Designing an antibody Fv against an OmpR/PhoB-type domain

The target is an OmpR/PhoB-type domain-containing protein from a Gammaproteobacteria bacterium.

Target sequence: MTENAQQCSEWKDVKIDHRSRRVYCCFREIAISPREYRILELLIKNPGKVFSREEIITSVWGKKVHIGSRVIDVYVRRLRKALNSNNSCQFGIRTARSFGYSIDYIK

Starting Fv: VH: EVQLVESGGGLVQPGGSLRLSCAASGFTSGDYAMHWVRQAPGKGLEWVGWIYLSWGRTNYADSVKGRFTISADTSKNTAYLQMNSLRAEDTAVYYCARNDEVLALLGAADYLPSYWGQGTLVTVSS VL: DIQMTQSPSSLSASVGDRVTITCRASQDIVILLAWYQQKPGKAPKLLIYSAKSLQSGVPSRFSGSGSGTDFTLTISSLQPEDFATYYCQQYFSPKATFGQGTKVEIK

This is the structural model for those sequences.
Amino acid sequence: MTENAQQCSEWKDVKIDHRSRRVYCCFREIAISPREYRILELLIKNPGKVFSREEIITSVWGKKVHIGSRVIDVYVRRLRKALNSNNSCQFGIRTARSFGYSIDYIK
Amino acid sequence: EVQLVESGGGLVQPGGSLRLSCAASGFTSGDYAMHWVRQAPGKGLEWVGWIYLSWGRTNYADSVKGRFTISADTSKNTAYLQMNSLRAEDTAVYYCARNDEVLALLGAADYLPSYWGQGTLVTVSS
Amino acid sequence: DIQMTQSPSSLSASVGDRVTITCRASQDIVILLAWYQQKPGKAPKLLIYSAKSLQSGVPSRFSGSGSGTDFTLTISSLQPEDFATYYCQQYFSPKATFGQGTKVEIK
């Protein structure tokens, strides 16, 4: 992963411009919501790390917000679709069954 | 009480421009989307675009991309629709609508226009 | 883009009838489907979100069901104020799309 000190994270074909909160996949900007952005940001800053749904909720929503953990599955589903909308990249959000989610390259 | 009020509609010639406003009141503060949705006479609903007010990001339907621009003044809780290069097929009632922040937070309703204004008519005719 | 197809385009019914309207998405939208009611000269009114959840203030005679691509709005006992046009709308994609509408008319 390559990250500029002030404003960008980059991993494989995904780039986040943290100042503008714009996300690019395969050199094209993708449209996502503020919540989707924060989930993607968490995953891409820690490639290969499996985050539980509870860890994602705590990191993105905060530790005192009660939401159903299945809301995370909806957001991941939408993020996967957004990341593939510009033709497939060589990476994706992986389900670690029973454990949670990570971002990694697709073998 | 939640309220959305559109204004700025009227008669305009093809190729002309018009700017619509949507003023929101009665909402709690938060990061929410304002949508523009239009309905041609006797036709169904067509989404035009949205802006997330504090975030500033926009998204547009292909039919208006490059001709229409959505902007906002967050200090006034107001969204704007700048319409350029207007065509006869742009004739419609233009509604503004807003997502519900609680439904977005709890139910992934980030792109759901929950509250609607009364609409403002735009007629594009020679 | 996700196309939403409603059926039927119109129907005639009497007060007290059970009315069923269907909506099909061109791709899987999970449960991110809303139903709206629109009366002539009025803005659409949200009835149902998340496929089956009633918006506050909506009578219990309205119900929704479905997931994935196939969704149904049911009015269990049609009332005089229910004669209107009904739209489905997906909000899975950042580009919202509506069905073409179903006009419910008095027989």
């Amino acid at each position: 992963m390559t990250e500029n000190a002030q404003q960008c994270s980059e991993w494989k074909d995904v780039k986040i411009d943290h100042r503008s909160r714009r996300v690019y996949c395969c050199f094209r900007e993708i449209a996502i919501s503020p919540r989707e952005y924060r989930i993607l940001e968490l995953l891409i800053k820690n490639p290969g790390k499996v985050f539980s749904r509870e860890e994602i909720i705590t990191s993105v929503w905060g530790k005192k917000v009660h939401i159903g953990s299945r809301v995370i599955d909806v957001y991941v589903r939408r993020l996967r679709k957004a990341l593939n909308s510009n033709n497939s990249c060589q990476f994706g959000i992986r389900t670690a069954r029973s454990f949670g989610y990570s971002i990694d390259y697709i073998k | 009480e939640v309220q959305l009020v559109e204004s700025g509609g009227g008669l305009v010639q093809p190729g002309g421009s018009l700017r619509l406003s949507c003023a929101a009141s009665g909402f709690t503060s938060g990061d929410y989307a304002m949508h523009w949705v239009r309905q041609a006479p006797g036709k169904g609903l067509e989404w035009v675009g949205w802006i997330y007010l504090s975030w500033g990001r926009t998204n547009y339907a292909d039919s208006v991309k490059g001709r229409f621009t959505i902007s906002a003044d967050t200090s006034k809780n107001t969204a704007y629709l700048q319409m350029n290069s207007l065509r006869a097929e742009d004739t419609a009632v233009y509604y503004c609508a807003r997502n519900d922040e609680v439904l977005a937070l709890l139910g992934a309703a980030d792109y759901l226009p929950s509250y609607w204004g009364q609409g403002t008519l735009v007629t594009v005719s020679s | 883009d996700i196309q939403m197809t409603q059926s039927p385009s119109s129907l005639s019914a009497s007060v007290g009838d059970r009315v069923t309207i269907t909506c099909r998405a061109s791709q899987d939208i999970v449960i991110l489907l809303a139903w709206y009611q629109q009366k002539p000269g009025k803005a659409p009114k949200l009835l149902i979100y998340s496929a089956k959840s009633l918006q506050s203030g909506v009578p219990s005679r309205f119900s929704g069901s479905g997931s994935g691509t196939d969704f149904t709005l049911t009015i269990s006992s049609l009332q005089p104020e229910d004669f209107a046009t009904y739209y489905c709308q997906q909000y899975f994609s950042p580009k919202a799309t509506f069905g073409q509408g179903t006009k419910v008319e008095i027989k």

The site spans two helical stretches, Pro34 to Arg38 and Val71 to Lys81, along with Trp61 and nearby loops and strands. Numbering runs sequentially along each chain, with no antibody scheme. Binder residues are marked VH or VL, and unmarked residues are the target's. All structures and outcomes here are computed, and none has been tested experimentally. Each design is compared with the template, the best design so far.

Design 1. The swaps are VH tyrosine 111 to methionine and VL phenylalanine 92 to leucine. The tyrosine hydrogen-bonds to Glu36 and the Ser33 backbone and lies against Arg78, while the phenylalanine rests on Arg77, Arg78 and Lys81. The pair is expected to hurt badly. No reliable binding pose emerges, perhaps because both rings flanking Arg78 are gone, though neither swap can be blamed individually.

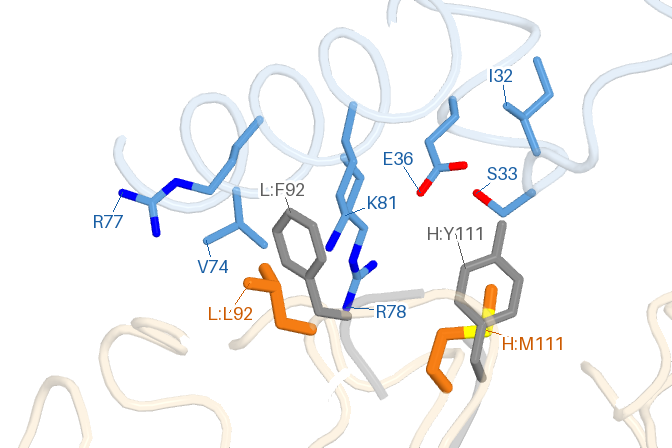
VH Tyr111 to Met and VL Phe92 to Leu near Ser33, Glu36 and Arg78, with old side chains gray, new ones orange and target residues blue. In every panel, a dashed line is a polar contact in that particular model; the discussion ignores those that don't recur across predictions.

Design 2. VH aspartate 110 to alanine replaces a residue that salt-bridges Arg78 and hydrogen-bonds to Ser33 and Tyr75. This alone is expected to hurt severely. The complex can no longer be modelled with confidence, suggesting that the carboxylate anchors CDR-H3 in a way a methyl group cannot.

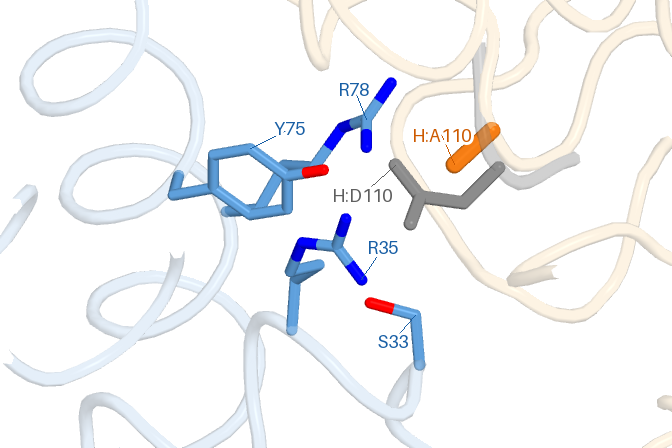
VH Asp110 to Ala, with Ser33, Arg35, Tyr75 and Arg78.

Design 3. VH tryptophan 50 to tyrosine alters a ring that only grazes Ile32. Little change is expected, so the template stays. The tyrosine brushes Ala31, and VL Leu32 loses touch with Arg78. Either ring seems adequate at this edge.

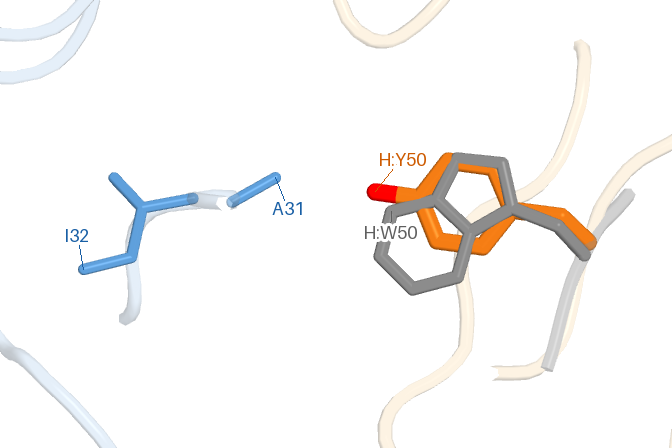
VH Trp50 to Tyr, beside Ala31 and Ile32.

Design 4. VL tyrosine 91 to phenylalanine removes the hydroxyl from a residue in faint contact with Arg78. The swap is predicted to be neutral and is not kept. The faint contact persists, although VL Leu32 again leaves Arg78. The hydroxyl appears dispensable.

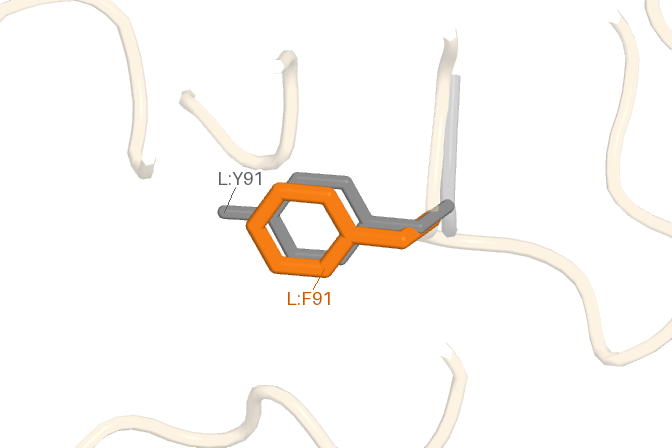
VL Tyr91 to Phe, with no target residue close enough to draw.

Design 5. VH alanine 104 to valine enlarges a CDR-H3 residue whose backbone hydrogen-bonds to Tyr75. It is expected to help, and this becomes the template. The same bond remains, so contacts do not explain the gain. The branched side chain may steady the loop.

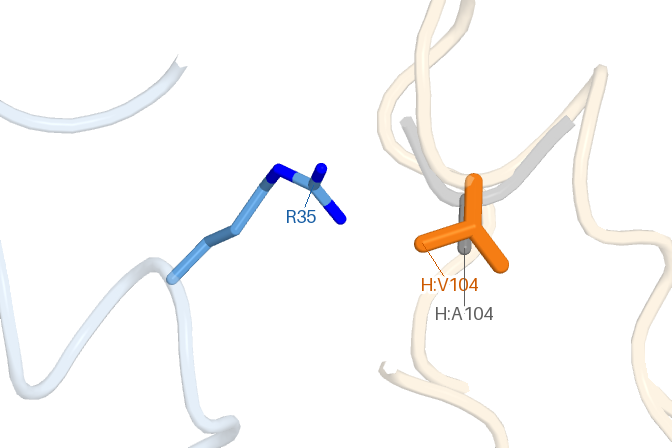
VH Ala104 to Val, near Arg35.

Design 6. VL tyrosine 91 to leucine takes away the ring that skims Arg78. This is expected to hurt greatly. Leucine still skims Arg78 and VH Asp31 gains a salt bridge to Arg38, but VH Leu105 loses Trp61 and VH Asn59 loses Ala31. Since phenylalanine is tolerated, a ring of that size probably supports the neighbouring loops.

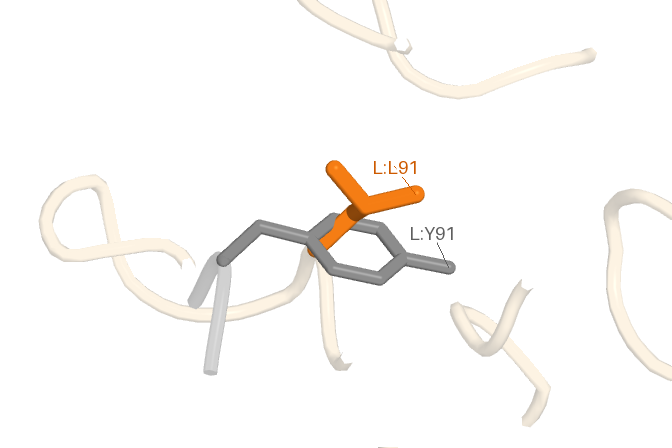
VL Tyr91 to Leu, with no target residue within drawing range.

Design 7. This combines VH alanine 33 to glycine, VH glycine 107 to histidine and VL valine 30 to serine. Only the valine has a steady contact, with Arg77. The set is expected to make little difference and is dropped. The serine just reaches Arg77 and the others stay off the target, suggesting that the valine's packing matters little.

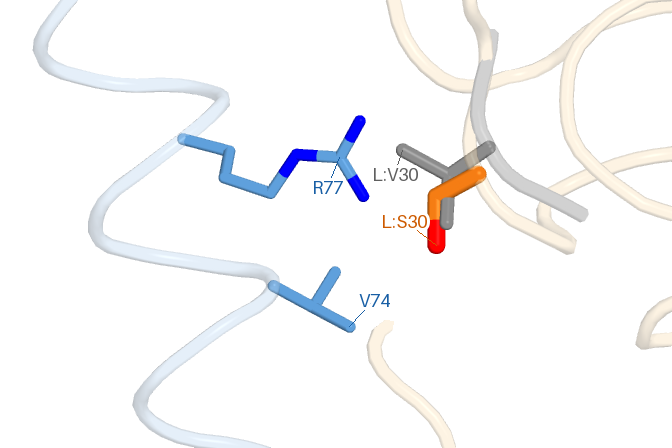
VL Val30 to Ser, with Val74 and Arg77.

Design 8. The swaps are VH tryptophan 50 to valine, VH arginine 57 to tyrosine and VL proline 94 to glycine. The tryptophan grazes Ile32, the arginine lies against the like-charged Arg22 and pairs with Glu29, and the proline sits on Ala31. Together they are expected to hurt considerably. The tyrosine hydrogen-bonds to the Ile32 backbone, but valine and glycine make no lasting contact. VH Tyr52 also loses Ser33, VH Asn59 loses Ala31, and VH Leu105 loses its bond to Trp61. Lost bulk and rigidity may loosen this flank.

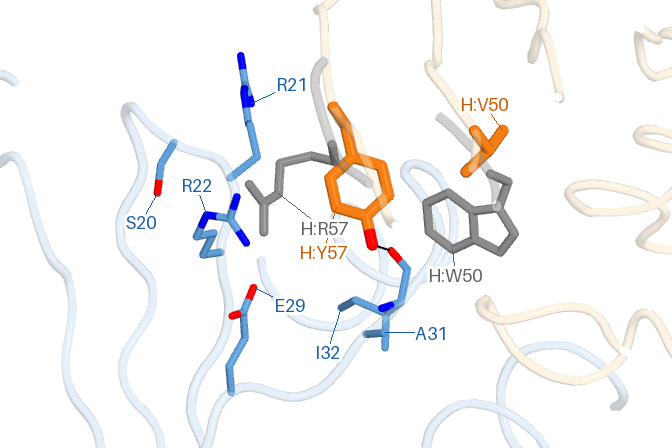
VH Arg57 to Tyr and VH Trp50 to Val, with Arg22, Glu29, Ala31 and Ile32.

Design 9. VH aspartate 31 to asparagine neutralizes a residue at the fringe of Pro34. No real change is expected, and the template stands. Asparagine makes the same light contact, so the charge seems unimportant here.

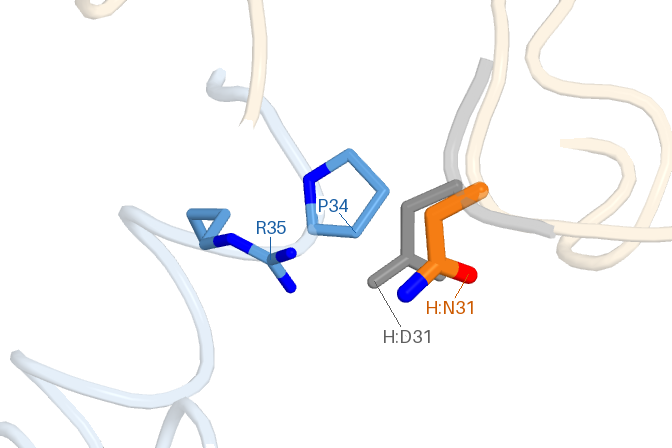
VH Asp31 to Asn, near Pro34 and Arg35.

Design 10. VH glycine 107 to histidine joins VL lysine 52 to serine. Neither original residue touches the target steadily. The pair is expected to help, and both enter the template. The replacements make no steady contact either, leaving the gain unexplained. Shedding positive charge may suit this basic site, but neither swap is tested alone.

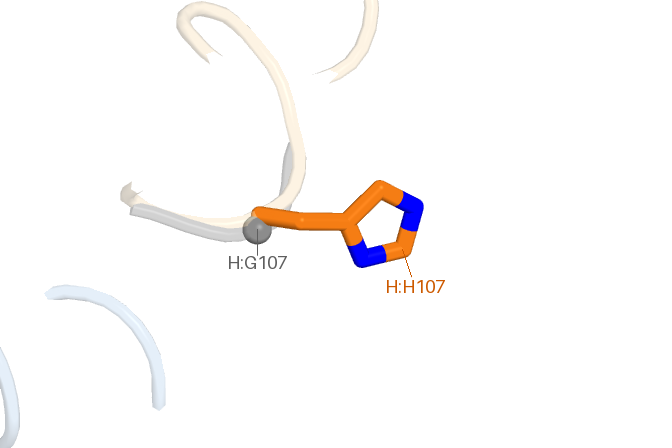
VH Gly107 to His, with no target residue near enough to show.

Design 11. VL valine 30 to serine comes with VL leucine 32 to aspartate. The valine leans on Arg77, and the leucine on Val74 and Arg78. These are expected to hurt. Serine hydrogen-bonds to Arg77, aspartate salt-bridges Arg78 and VH Ala108 reaches Val74, but VL position 32 loses Val74 and VH Tyr111 comes off Arg78. With the serine tolerated in design 7, the likelier cost is trading a hydrophobic side chain for a charge.

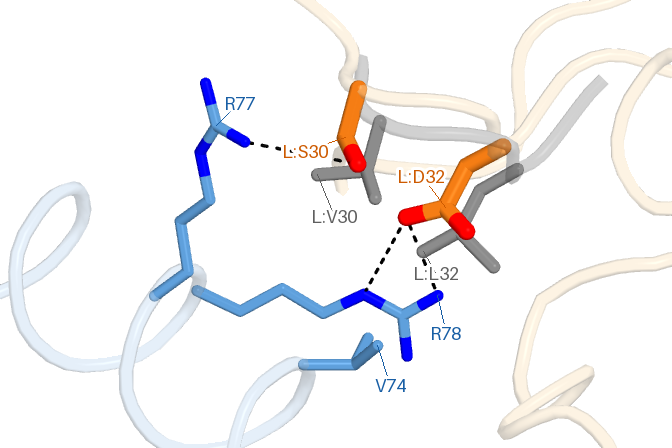
VL Leu32 to Asp and VL Val30 to Ser, with Val74, Arg77 and Arg78.

Design 12. All three swaps are in VH: methionine 34 to alanine, serine 54 to aspartate and alanine 108 to glycine. Only the original alanine engages the target, resting on Tyr75 with a backbone hydrogen bond to Arg78. The prediction is essentially unchanged, and none is kept. Glycine retains that bond without the packing, and VL Phe92 loses its own backbone bond to Arg78. The methyl group seems a minor contributor.

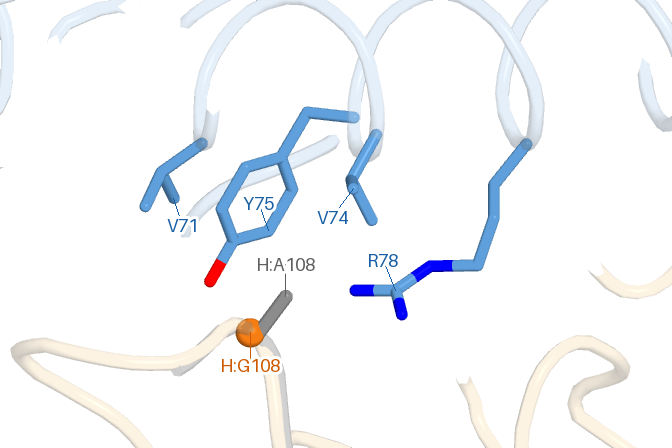
VH Ala108 to Gly, with Val74, Tyr75 and Arg78.

Design 13. VH arginine 57 to threonine accompanies VH asparagine 99 to glutamate and VH valine 102 to glutamate. The arginine presses against Arg22, while the others have no steady contact. The combination is expected to help and becomes the template. Threonine lightly touches Ser20, Arg21 and Arg22, and neither glutamate settles on the target. VH Asp31 gains a backbone hydrogen bond to Arg35, VH Val104 packs against Arg35, and VH Ala108 meets Val74. Less repulsion and a more negative surface could explain this, but the credit cannot be divided.

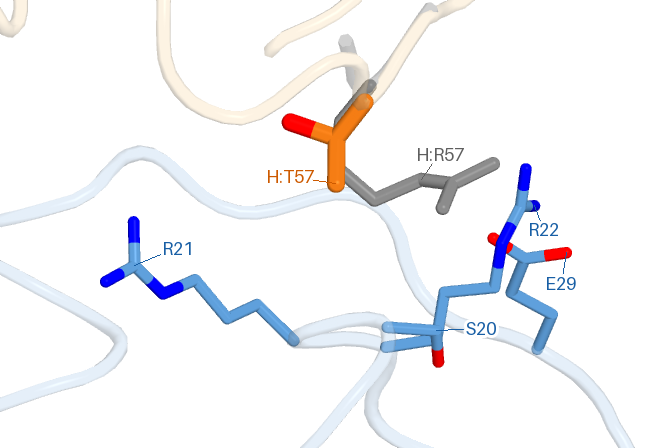
VH Arg57 to Thr, with Ser20, Arg21, Arg22 and Glu29.

Design 14. The swaps are VH tyrosine 52 to histidine, VH leucine 106 to proline and VL aspartate 28 to glutamate. The tyrosine covers Ser33 and Pro34, the leucine brushes Val65 to Ile67 and Val71, and the aspartate pairs with Arg77. The set is expected to hurt. The salt bridge survives and VL Val30 meets Arg77, but histidine holds only Pro34. VH Leu105 gives up Val65 and its bond to Trp61 for Arg35 and Ile67, possibly because the adjacent proline reshapes the loop.

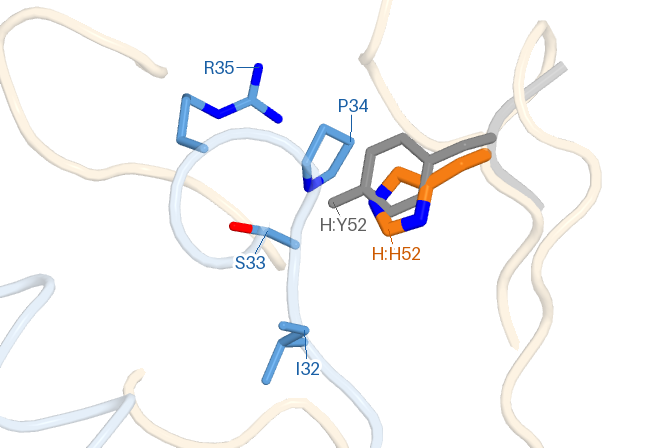
VH Tyr52 to His, with Ile32, Ser33, Pro34 and Arg35.

Design 15. This makes VH tyrosine 111 to glutamate, VL tyrosine 91 to tryptophan and VL proline 94 to valine. The VH tyrosine bonds to Ser33 and Glu36 and packs on Arg78, the VL tyrosine has a backbone bond to Arg78, and the proline touches Ala31. They are expected to hurt heavily. Both VL contacts persist, the new glutamate pairs with Arg78 and VH Glu99 with Arg35. However, the bonds to Ser33 and Glu36 vanish, VH Leu105 leaves Trp61 and VH Trp55 leaves Arg38. Salt bridges may be poor substitutes for the VH tyrosine, though the bulkier tryptophan could also contribute.

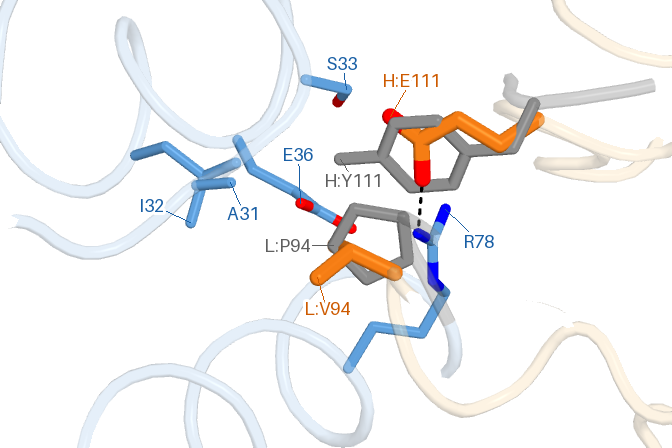
VH Tyr111 to Glu and VL Pro94 to Val, with Ala31, Ser33, Glu36 and Arg78.

Design 13 is the best overall, with a confidently modelled interface predicted to be far better than the starting one. It carries VH Thr57, Glu99, Glu102, Val104 and His107, plus VL Ser52.

Final Fv: VH: EVQLVESGGGLVQPGGSLRLSCAASGFTSGDYAMHWVRQAPGKGLEWVGWIYLSWGTTNYADSVKGRFTISADTSKNTAYLQMNSLRAEDTAVYYCAREDEELVLLHAADYLPSYWGQGTLVTVSS VL: DIQMTQSPSSLSASVGDRVTITCRASQDIVILLAWYQQKPGKAPKLLIYSASSLQSGVPSRFSGSGSGTDFTLTISSLQPEDFATYYCQQYFSPKATFGQGTKVEIK

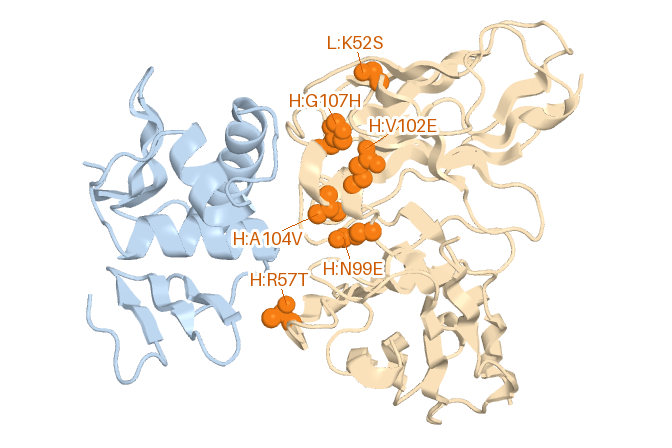
The final complex, with the target pale blue, the binder pale orange and side chains that differ from the start as orange spheres.

The predictions favor a binder centred on Arg78. It wants a carboxylate at VH 110, linking Arg78 with Ser33, Tyr75 and Arg35, and apparently tyrosine at VH 111 and phenylalanine at VL 92 alongside. Tyrosine or phenylalanine suits VL 91, and valine suits VH 104. Around this core, the favored model places VH Tyr52 and Trp55 on Pro34, VH Leu105 on Trp61, VL Leu32 on Val74 and VL Asp28 against Arg77. A less positive periphery also appears helpful, though only grouped swaps support this.

The predictions argue against removing the central carboxylate or aromatic rings, trading packing for extra salt bridges, and disturbing the backbone bond from VH Leu105 to Trp61, which several poorer designs lose.